Client: Which surface of the target, a DUF732 domain-containing protein from Mycobacterium, does this 91-residue minibinder cover?

Target: MFHFVTTIKGAAIALAVSGIAATALGNTASAHADESTYLSLVHSRDIAAPDPTLISLGYQVCADARAHTPKDNTVQTIDQQAQISDPIEAMFVYNAALINLCPGVQPGP

Starting binder: DKKEEKKEYLKEMKKLLKKLAKKLKDNGEYKAFYQIAAKYIDDVKEIEDSSDPRLSTLKYFLQFLAEEAKDDKEIRDVIPELNIVIKKLMQ

Co-folded model of the target and the binder:
């Protein structure tokens, strides 16, 4: 019956600390979003998923990483939705997306 | 002065990135990695702060590339040199 202080720590509040977010970049995430290089990298691995699926999953990587979703959870989502049987290839997509679609975002834990 | 020291590390980073890019260009399987490295070569002159997010992204890119090219001696040998310079720049 006793209650205690809410321990909700807004770790996701890290977004509020981007003090130079209003920098000259203007298009912070999208200025560095290079879908062409991302797809070129993924295509080097013979991943059969259609490009629109790969692009959607790539931005899912970015959203998950910003939310501090564990990397392995996001890799599993890629595995399932791109129908990749090899988790190494799903990890490759994760890395390719992070570097090309949201540079500066840290990978999930 | 620390600002002058950082400029010297940036010059070294650019030199090593060009060396890496040349080795990546020679192998068609690394074409997309070459394109990424080439973009960092162009960006080096704009990095003036140890907290620049491009430094952390480059560090992650090199980690990714090291796993992909672990059996390629020429690529593998350049990455540790780059990691040392990046560590100095992030200090």
């Amino acid at each position: 019956m006793f209650h205690f202080v809410t321990t909700i720590k807004g770790a996701a509040i890290a977004l509020a600390v981007s003090g130079i977010a209003a920098t000259a970049l203007g298009n912070t995430a999208s200025a560095h979003a290079d879908e062409s290089t991302y797809l070129s990298l993924v295509h080097s691995r013979d991943i059969a998923a259609p490009d629109p699926t790969l692009i959607s999953l790539g931005y899912q990587v970015c959203a998950d990483a910003r939310a501090h979703t564990p990397k392995d959870n996001t890799v599993q989502t890629i595995d399932q939705q791109a129908q990749i049987s090899d988790p190494i290839e799903a990890m490759f997509v994760y890395n390719a997306a992070l570097i090309n679609l949201c540079p500066g975002v840290q990978p999930g834990p | 002065d620390k600002k002058e020291e950082k400029k010297e590390y940036l010059k070294e980073m650019k030199k090593l990135l060009k060396k890496l890019a040349k080795k990546l260009k020679d192998n068609g399987e690394y074409k997309a990695f070459y394109q990424i490295a080439a973009k960092y070569i162009d960006d080096v002159k704009e990095i003036e702060d140890s907290s620049d997010p491009r430094l952390s992204t480059l560090k992650y890119f090199l980690q990714f590339l090291a796993e992909e090219a672990k059996d390629d001696k020429e690529i593998r040998d350049v990455i540790p040199e780059l990691n040392i310079v990046i560590k100095k720049l992030m200090q």

Consultant: A mostly helical patch, where the target's hydrophobic L41, F92, L98 and I99 lie among polar residues and flanking loops. The binder covers it with helices 2 and 3. All structures and binding changes here are computed predictions, not laboratory measurements.

Client: Which binds more strongly, the binder mutant R54M or the starting design?

Consultant: The starting design, by a wide predicted margin. R54, in helix 3, has no stable target contact, yet with methionine the binder cannot be placed reliably. The contacts don't explain this.

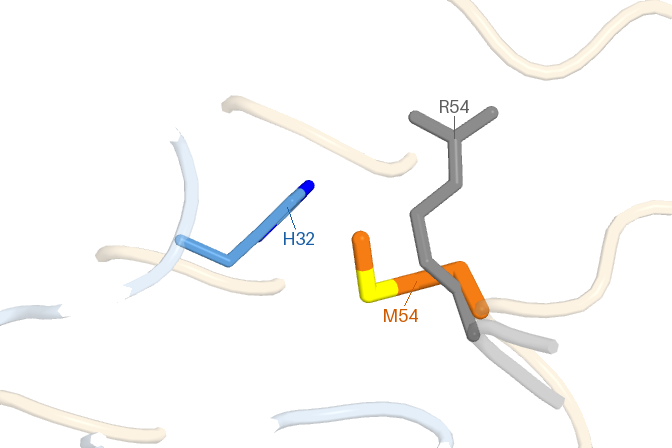
R54M overlaid on the earlier pose near target H32, with the old side chain gray, the new one orange and target residues blue. Here and below, any dashes link polar atoms that lie close in one sampled model; the text follows the consensus of the predictions, so the two can differ.

Client: Does D26K gain or lose affinity?

Consultant: Neither; predicted affinity is about the same. This helix 1 position engages the target with neither charge, and the starting design remains the running best.

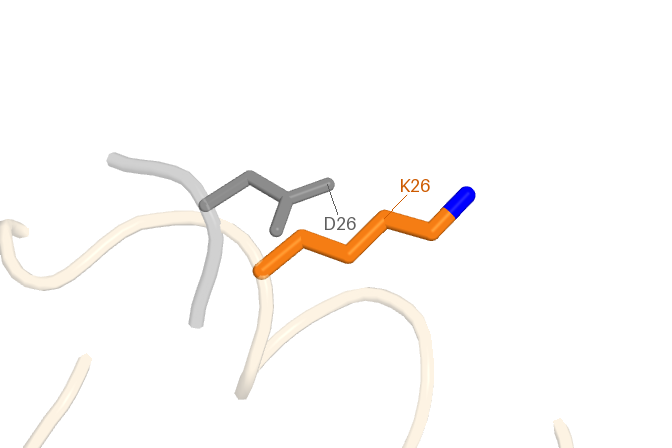
D26K, with no target residue close enough to draw.

Client: Where does I86L stand relative to the running best?

Consultant: Level in predicted binding, so it isn't kept. Neither isomer makes a steady target contact from this spot in helix 4.

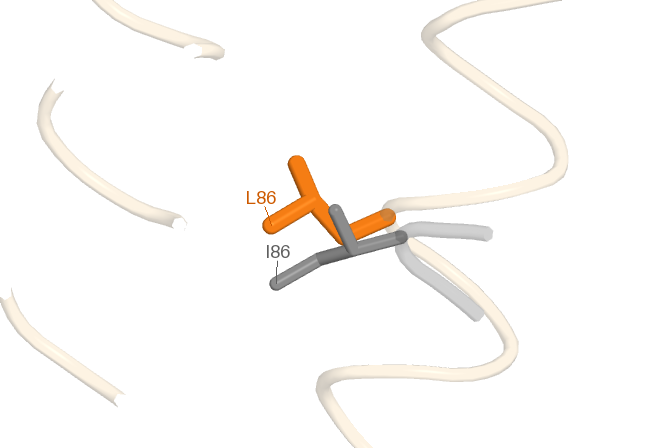
I86L, with no target residue nearby.

Client: Is binding preserved with F64L?

Consultant: No, it is predicted to fall sharply. F64, in helix 3, rests against the target's F92, N95 and A96, while the mutant finds no convincing binding position. Leucine probably cannot replace the ring's broad, flat surface.

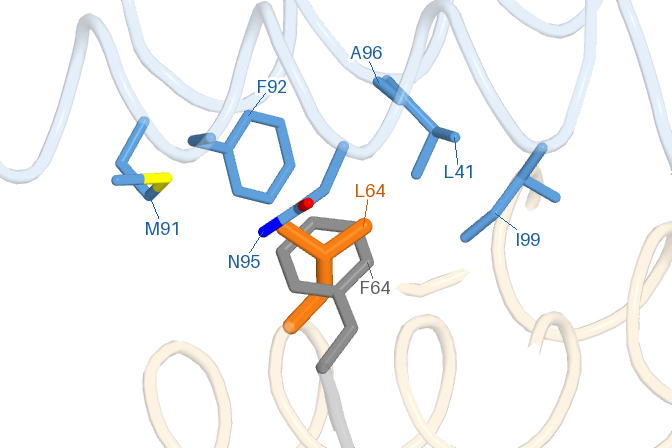
F64L with target L41, M91, F92, N95, A96 and I99.

Client: Would F64M make the binder better?

Consultant: Probably not; the prediction is far worse, and the docking is again uncertain. Methionine is hydrophobic and flexible, so hydrophobicity alone seems insufficient beside target F92.

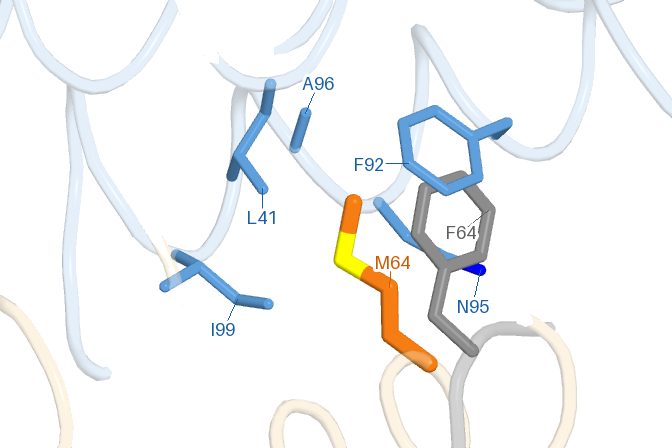
F64M with target L41, F92, N95, A96 and I99.

Client: How does A32V+Q35P+K39R rank against the running best?

Consultant: It is predicted to bind more strongly and becomes the running best. In helix 2, V32 keeps alanine's contacts with target S40 and L41, and P35 sits against target T37, which glutamine only grazed. R39 retains the salt bridge to target D34 and adds hydrogen bonds to target N100 and the I99 backbone, as arginine's multiple donors allow. Binder P53 also gains contact with target G104. No single substitution can be credited.

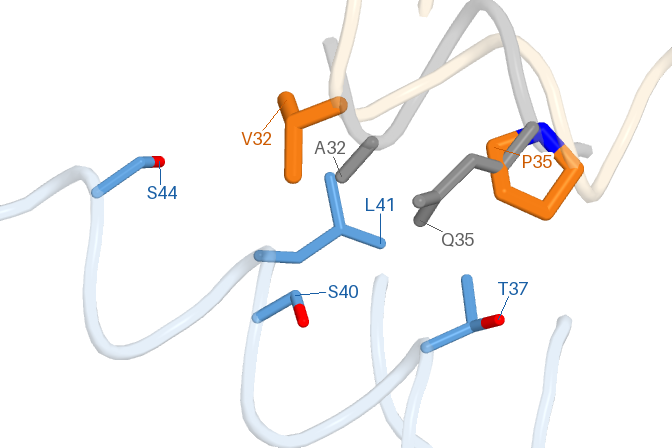
A32V and Q35P with target T37, S40, L41 and S44.

Client: Does F33G+R39K+P53Y gain or lose affinity?

Consultant: It loses heavily in the prediction, leaving no trustworthy pose. Glycine removes the ring against target L41, lysine offers fewer hydrogen bonds, and tyrosine adds bulk by target G104. Any of these could contribute.

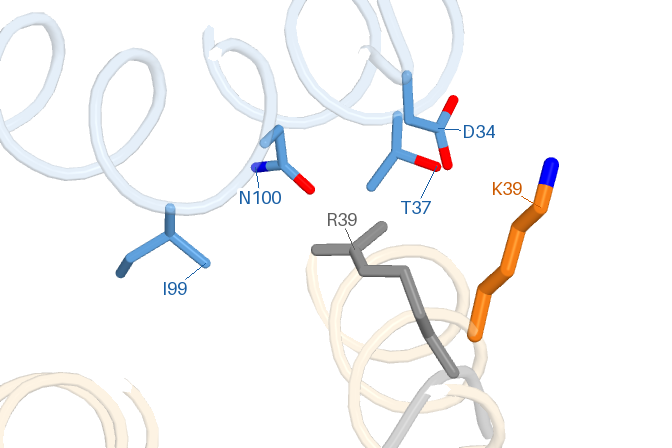
R39K overlaid on the earlier pose, with target D34, T37, I99 and N100.

Client: Where does F64H stand?

Consultant: Far behind in predicted binding. In the running best, F64 touches target F92, N95 and I99; with histidine, no dependable complex emerges. A smaller, more polar ring apparently doesn't suit this patch.

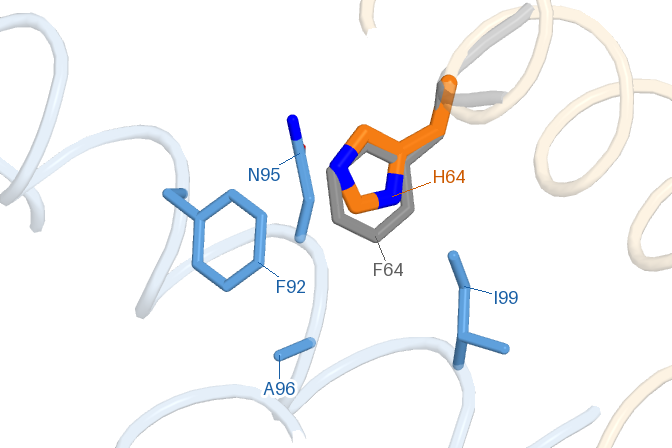
F64H overlaid on the earlier pose, with target F92, N95, A96 and I99.

Client: Does Y60W preserve binding?

Consultant: No, predicted binding is reduced. Y60, in helix 3, hydrogen-bonds to target K71 and N95 and lies against N95, L98, I99 and P107. Tryptophan instead meets the target loop from G104 to P107, and the pose shifts. Larger and lacking the hydroxyl, it probably fits tyrosine's site poorly.

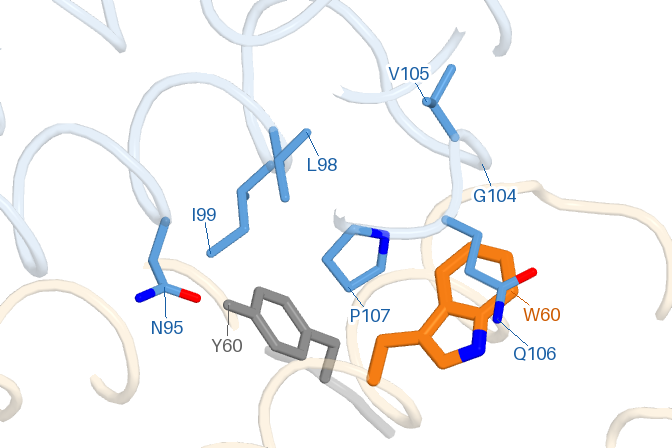
Y60W with target N95, L98, I99 and G104 to P107.

Client: Would F33M+F64A+E68Q improve the binder?

Consultant: Probably not; it is predicted to be much worse, with no reliable placement. It removes two rings that cover target L41, F92 and I99, plus the charge that pairs with target R45. Their separate costs can't be read from this mutant.

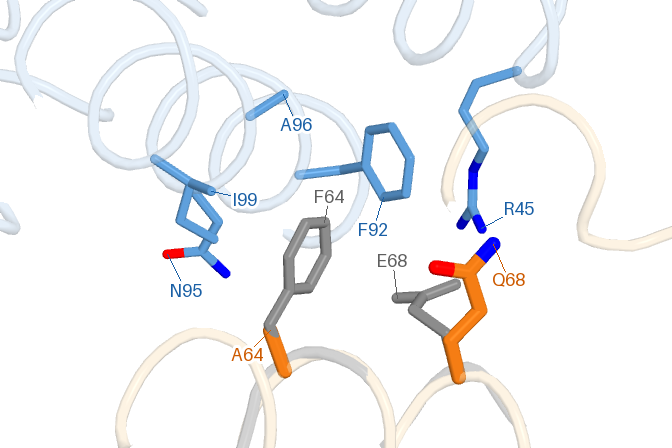
F64A and E68Q overlaid on the earlier pose, with target R45, F92, N95, A96 and I99.

Client: Which binds more strongly, E68D or the running best?

Consultant: The running best, as modelled. Aspartate keeps the salt bridge from helix 3 to target R45 but loses glutamate's packing against target F92. The extra methylene seems to matter even with the charge conserved.

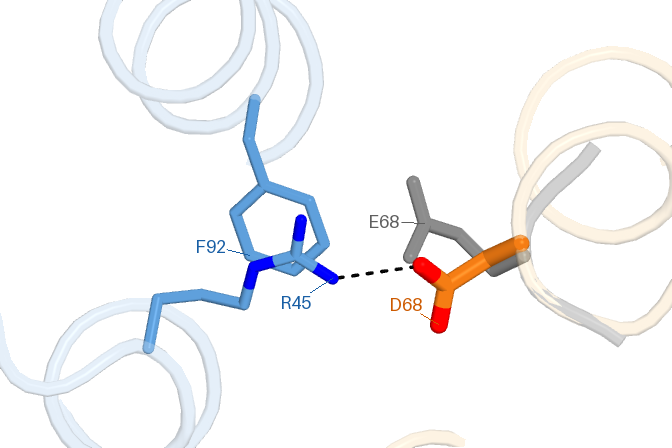
E68D with target R45 and F92.

Client: Does F33D gain or lose affinity?

Consultant: It is predicted to lose a great deal. F33, in helix 2, covers target L41, whereas the mutant has no well-defined binding mode. Burying a carboxylate against leucine is probably costly.

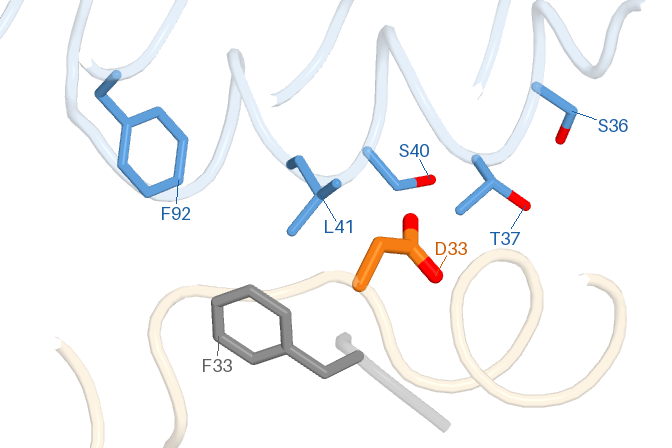
F33D overlaid on the earlier pose, with target S36, T37, S40, L41 and F92.

Client: Where does S56G stand?

Consultant: Ahead in predicted binding, so it joins the running best. The helix 3 serine only brushes target Q106, and glycine makes no lasting contact. Removing the side chain may ease the fit beside that loop, but the contacts don't establish this.

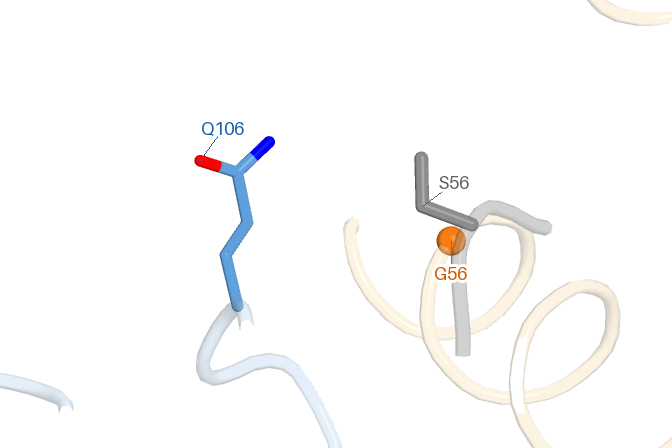
S56G with target Q106.

Client: Is binding preserved with Y60N?

Consultant: No, it is expected to drop steeply. Asparagine trades tyrosine's packing and its bonds to target K71 and N95 for a hydrogen bond to target Q106, probably because it is too short. Binder P53 also leaves target G104, and binder F64 exchanges target I99 for A96.

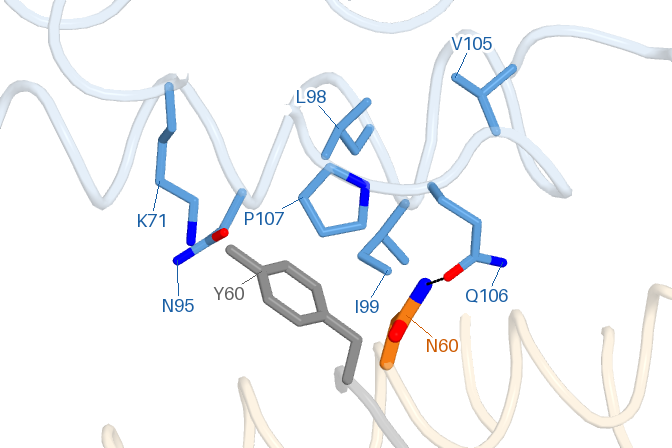
Y60N with target K71, N95, L98, I99 and V105 to P107.

Client: Would F33L+Y60H+F61I make the binder better?

Consultant: Probably not; it looks far worse and yields no credible predicted complex. Three aromatic side chains shrink together: F33 against target L41 and F92, Y60 with its hydrogen bonds, and F61 against target I99. The loss can't be assigned to one.

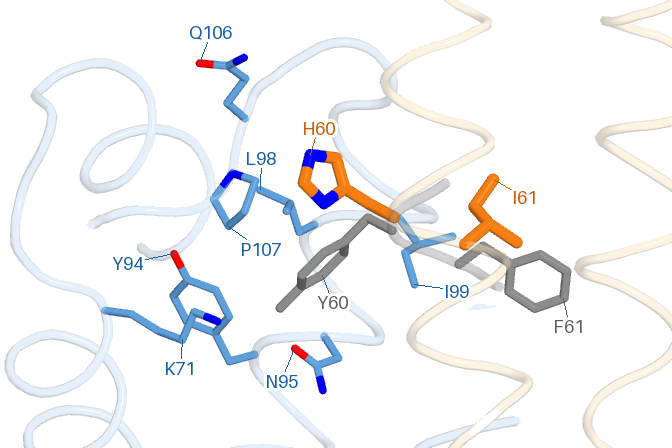
Y60H and F61I overlaid on the earlier pose, with target K71, Y94, N95, L98, I99, Q106 and P107.

Client: How does F64L rank when made on the present running best?

Consultant: The running best is predicted to bind far more strongly. Leucine now reaches the same target residues as phenylalanine, F92, N95 and I99. Binder R39 gains a hydrogen bond to the target's I99 backbone, while binder Y60 loses its bond to target K71. Having the same neighbors apparently doesn't mean fitting them equally well.

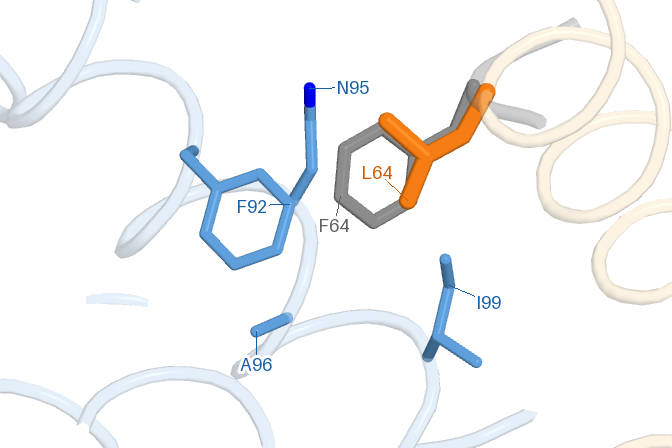
F64L with target F92, N95, A96 and I99.

Client: Does Y40F gain or lose affinity?

Consultant: It gains predicted affinity and is carried forward. Neither ring at this helix 2 position contacts the target steadily, and binder R39 loses its salt bridge to target D34, so the contacts leave the gain unexplained.

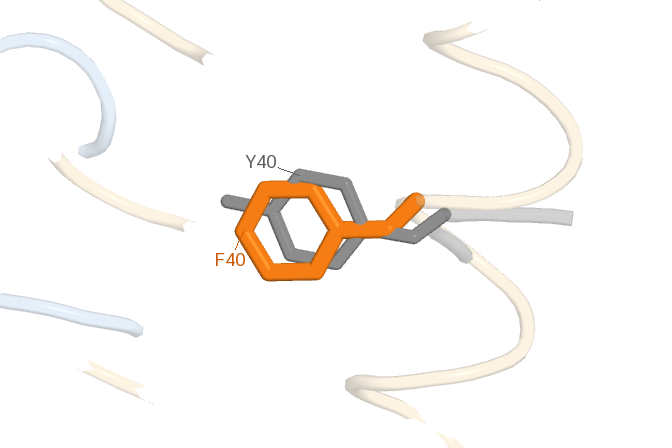
Y40F, with no target residue within drawing range.

Client: Where does I47E+Q63D+L82A stand?

Consultant: Far behind in the prediction, with its placement unresolved. None of the original residues, in a loop, helix 3 and helix 4 respectively, holds a target contact. Losing two large hydrophobic side chains might disturb the binder's fold, but that is conjecture.

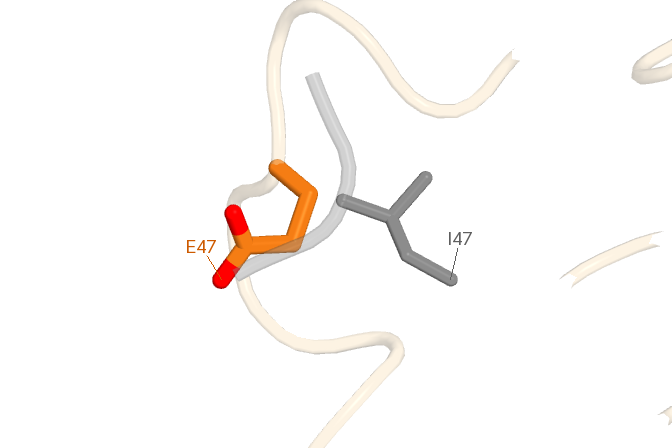
I47E overlaid on the earlier pose, with no target residue nearby.

Client: Which design is best overall?

Consultant: The one carrying A32V+Q35P+K39R+Y40F+S56G. Its interface is confidently modelled, and its predicted binding is far better than the starting design's.

Final binder: DKKEEKKEYLKEMKKLLKKLAKKLKDNGEYKVFYPIAARFIDDVKEIEDSSDPRLGTLKYFLQFLAEEAKDDKEIRDVIPELNIVIKKLMQ

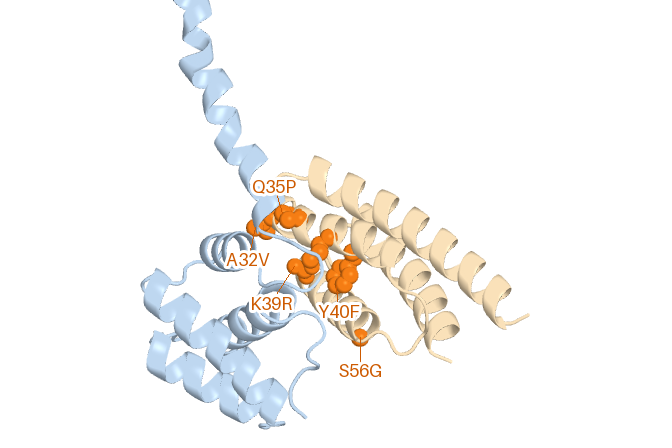
The final complex, with the target pale blue, the binder pale orange and the substituted side chains as orange spheres.

Client: What does this target want from a binder?

Consultant: The predictions favor an aromatic core: binder F33 against target L41 and F92, F64 against target F92, N95 and I99, and Y60 packing around target L98 and I99 while hydrogen-bonding to K71 and N95. Binder I36, T57 and F61 also meet target I99, though none is tested alone.

At the edges, they favor glutamate at binder position 68, long enough to reach both R45 and F92 on the target. Binder V32, P35 and R39 are favored as a set, supplying compact nonpolar packing and hydrogen bonds to target N100 and the I99 backbone. Binder G56 and F40 help without steady target contacts.

They disfavor leucine, methionine or histidine at binder position 64, tryptophan or asparagine at 60, and aspartate at 33 or 68. They also warn against assuming that a position without target contacts is free to change, as R54M illustrates.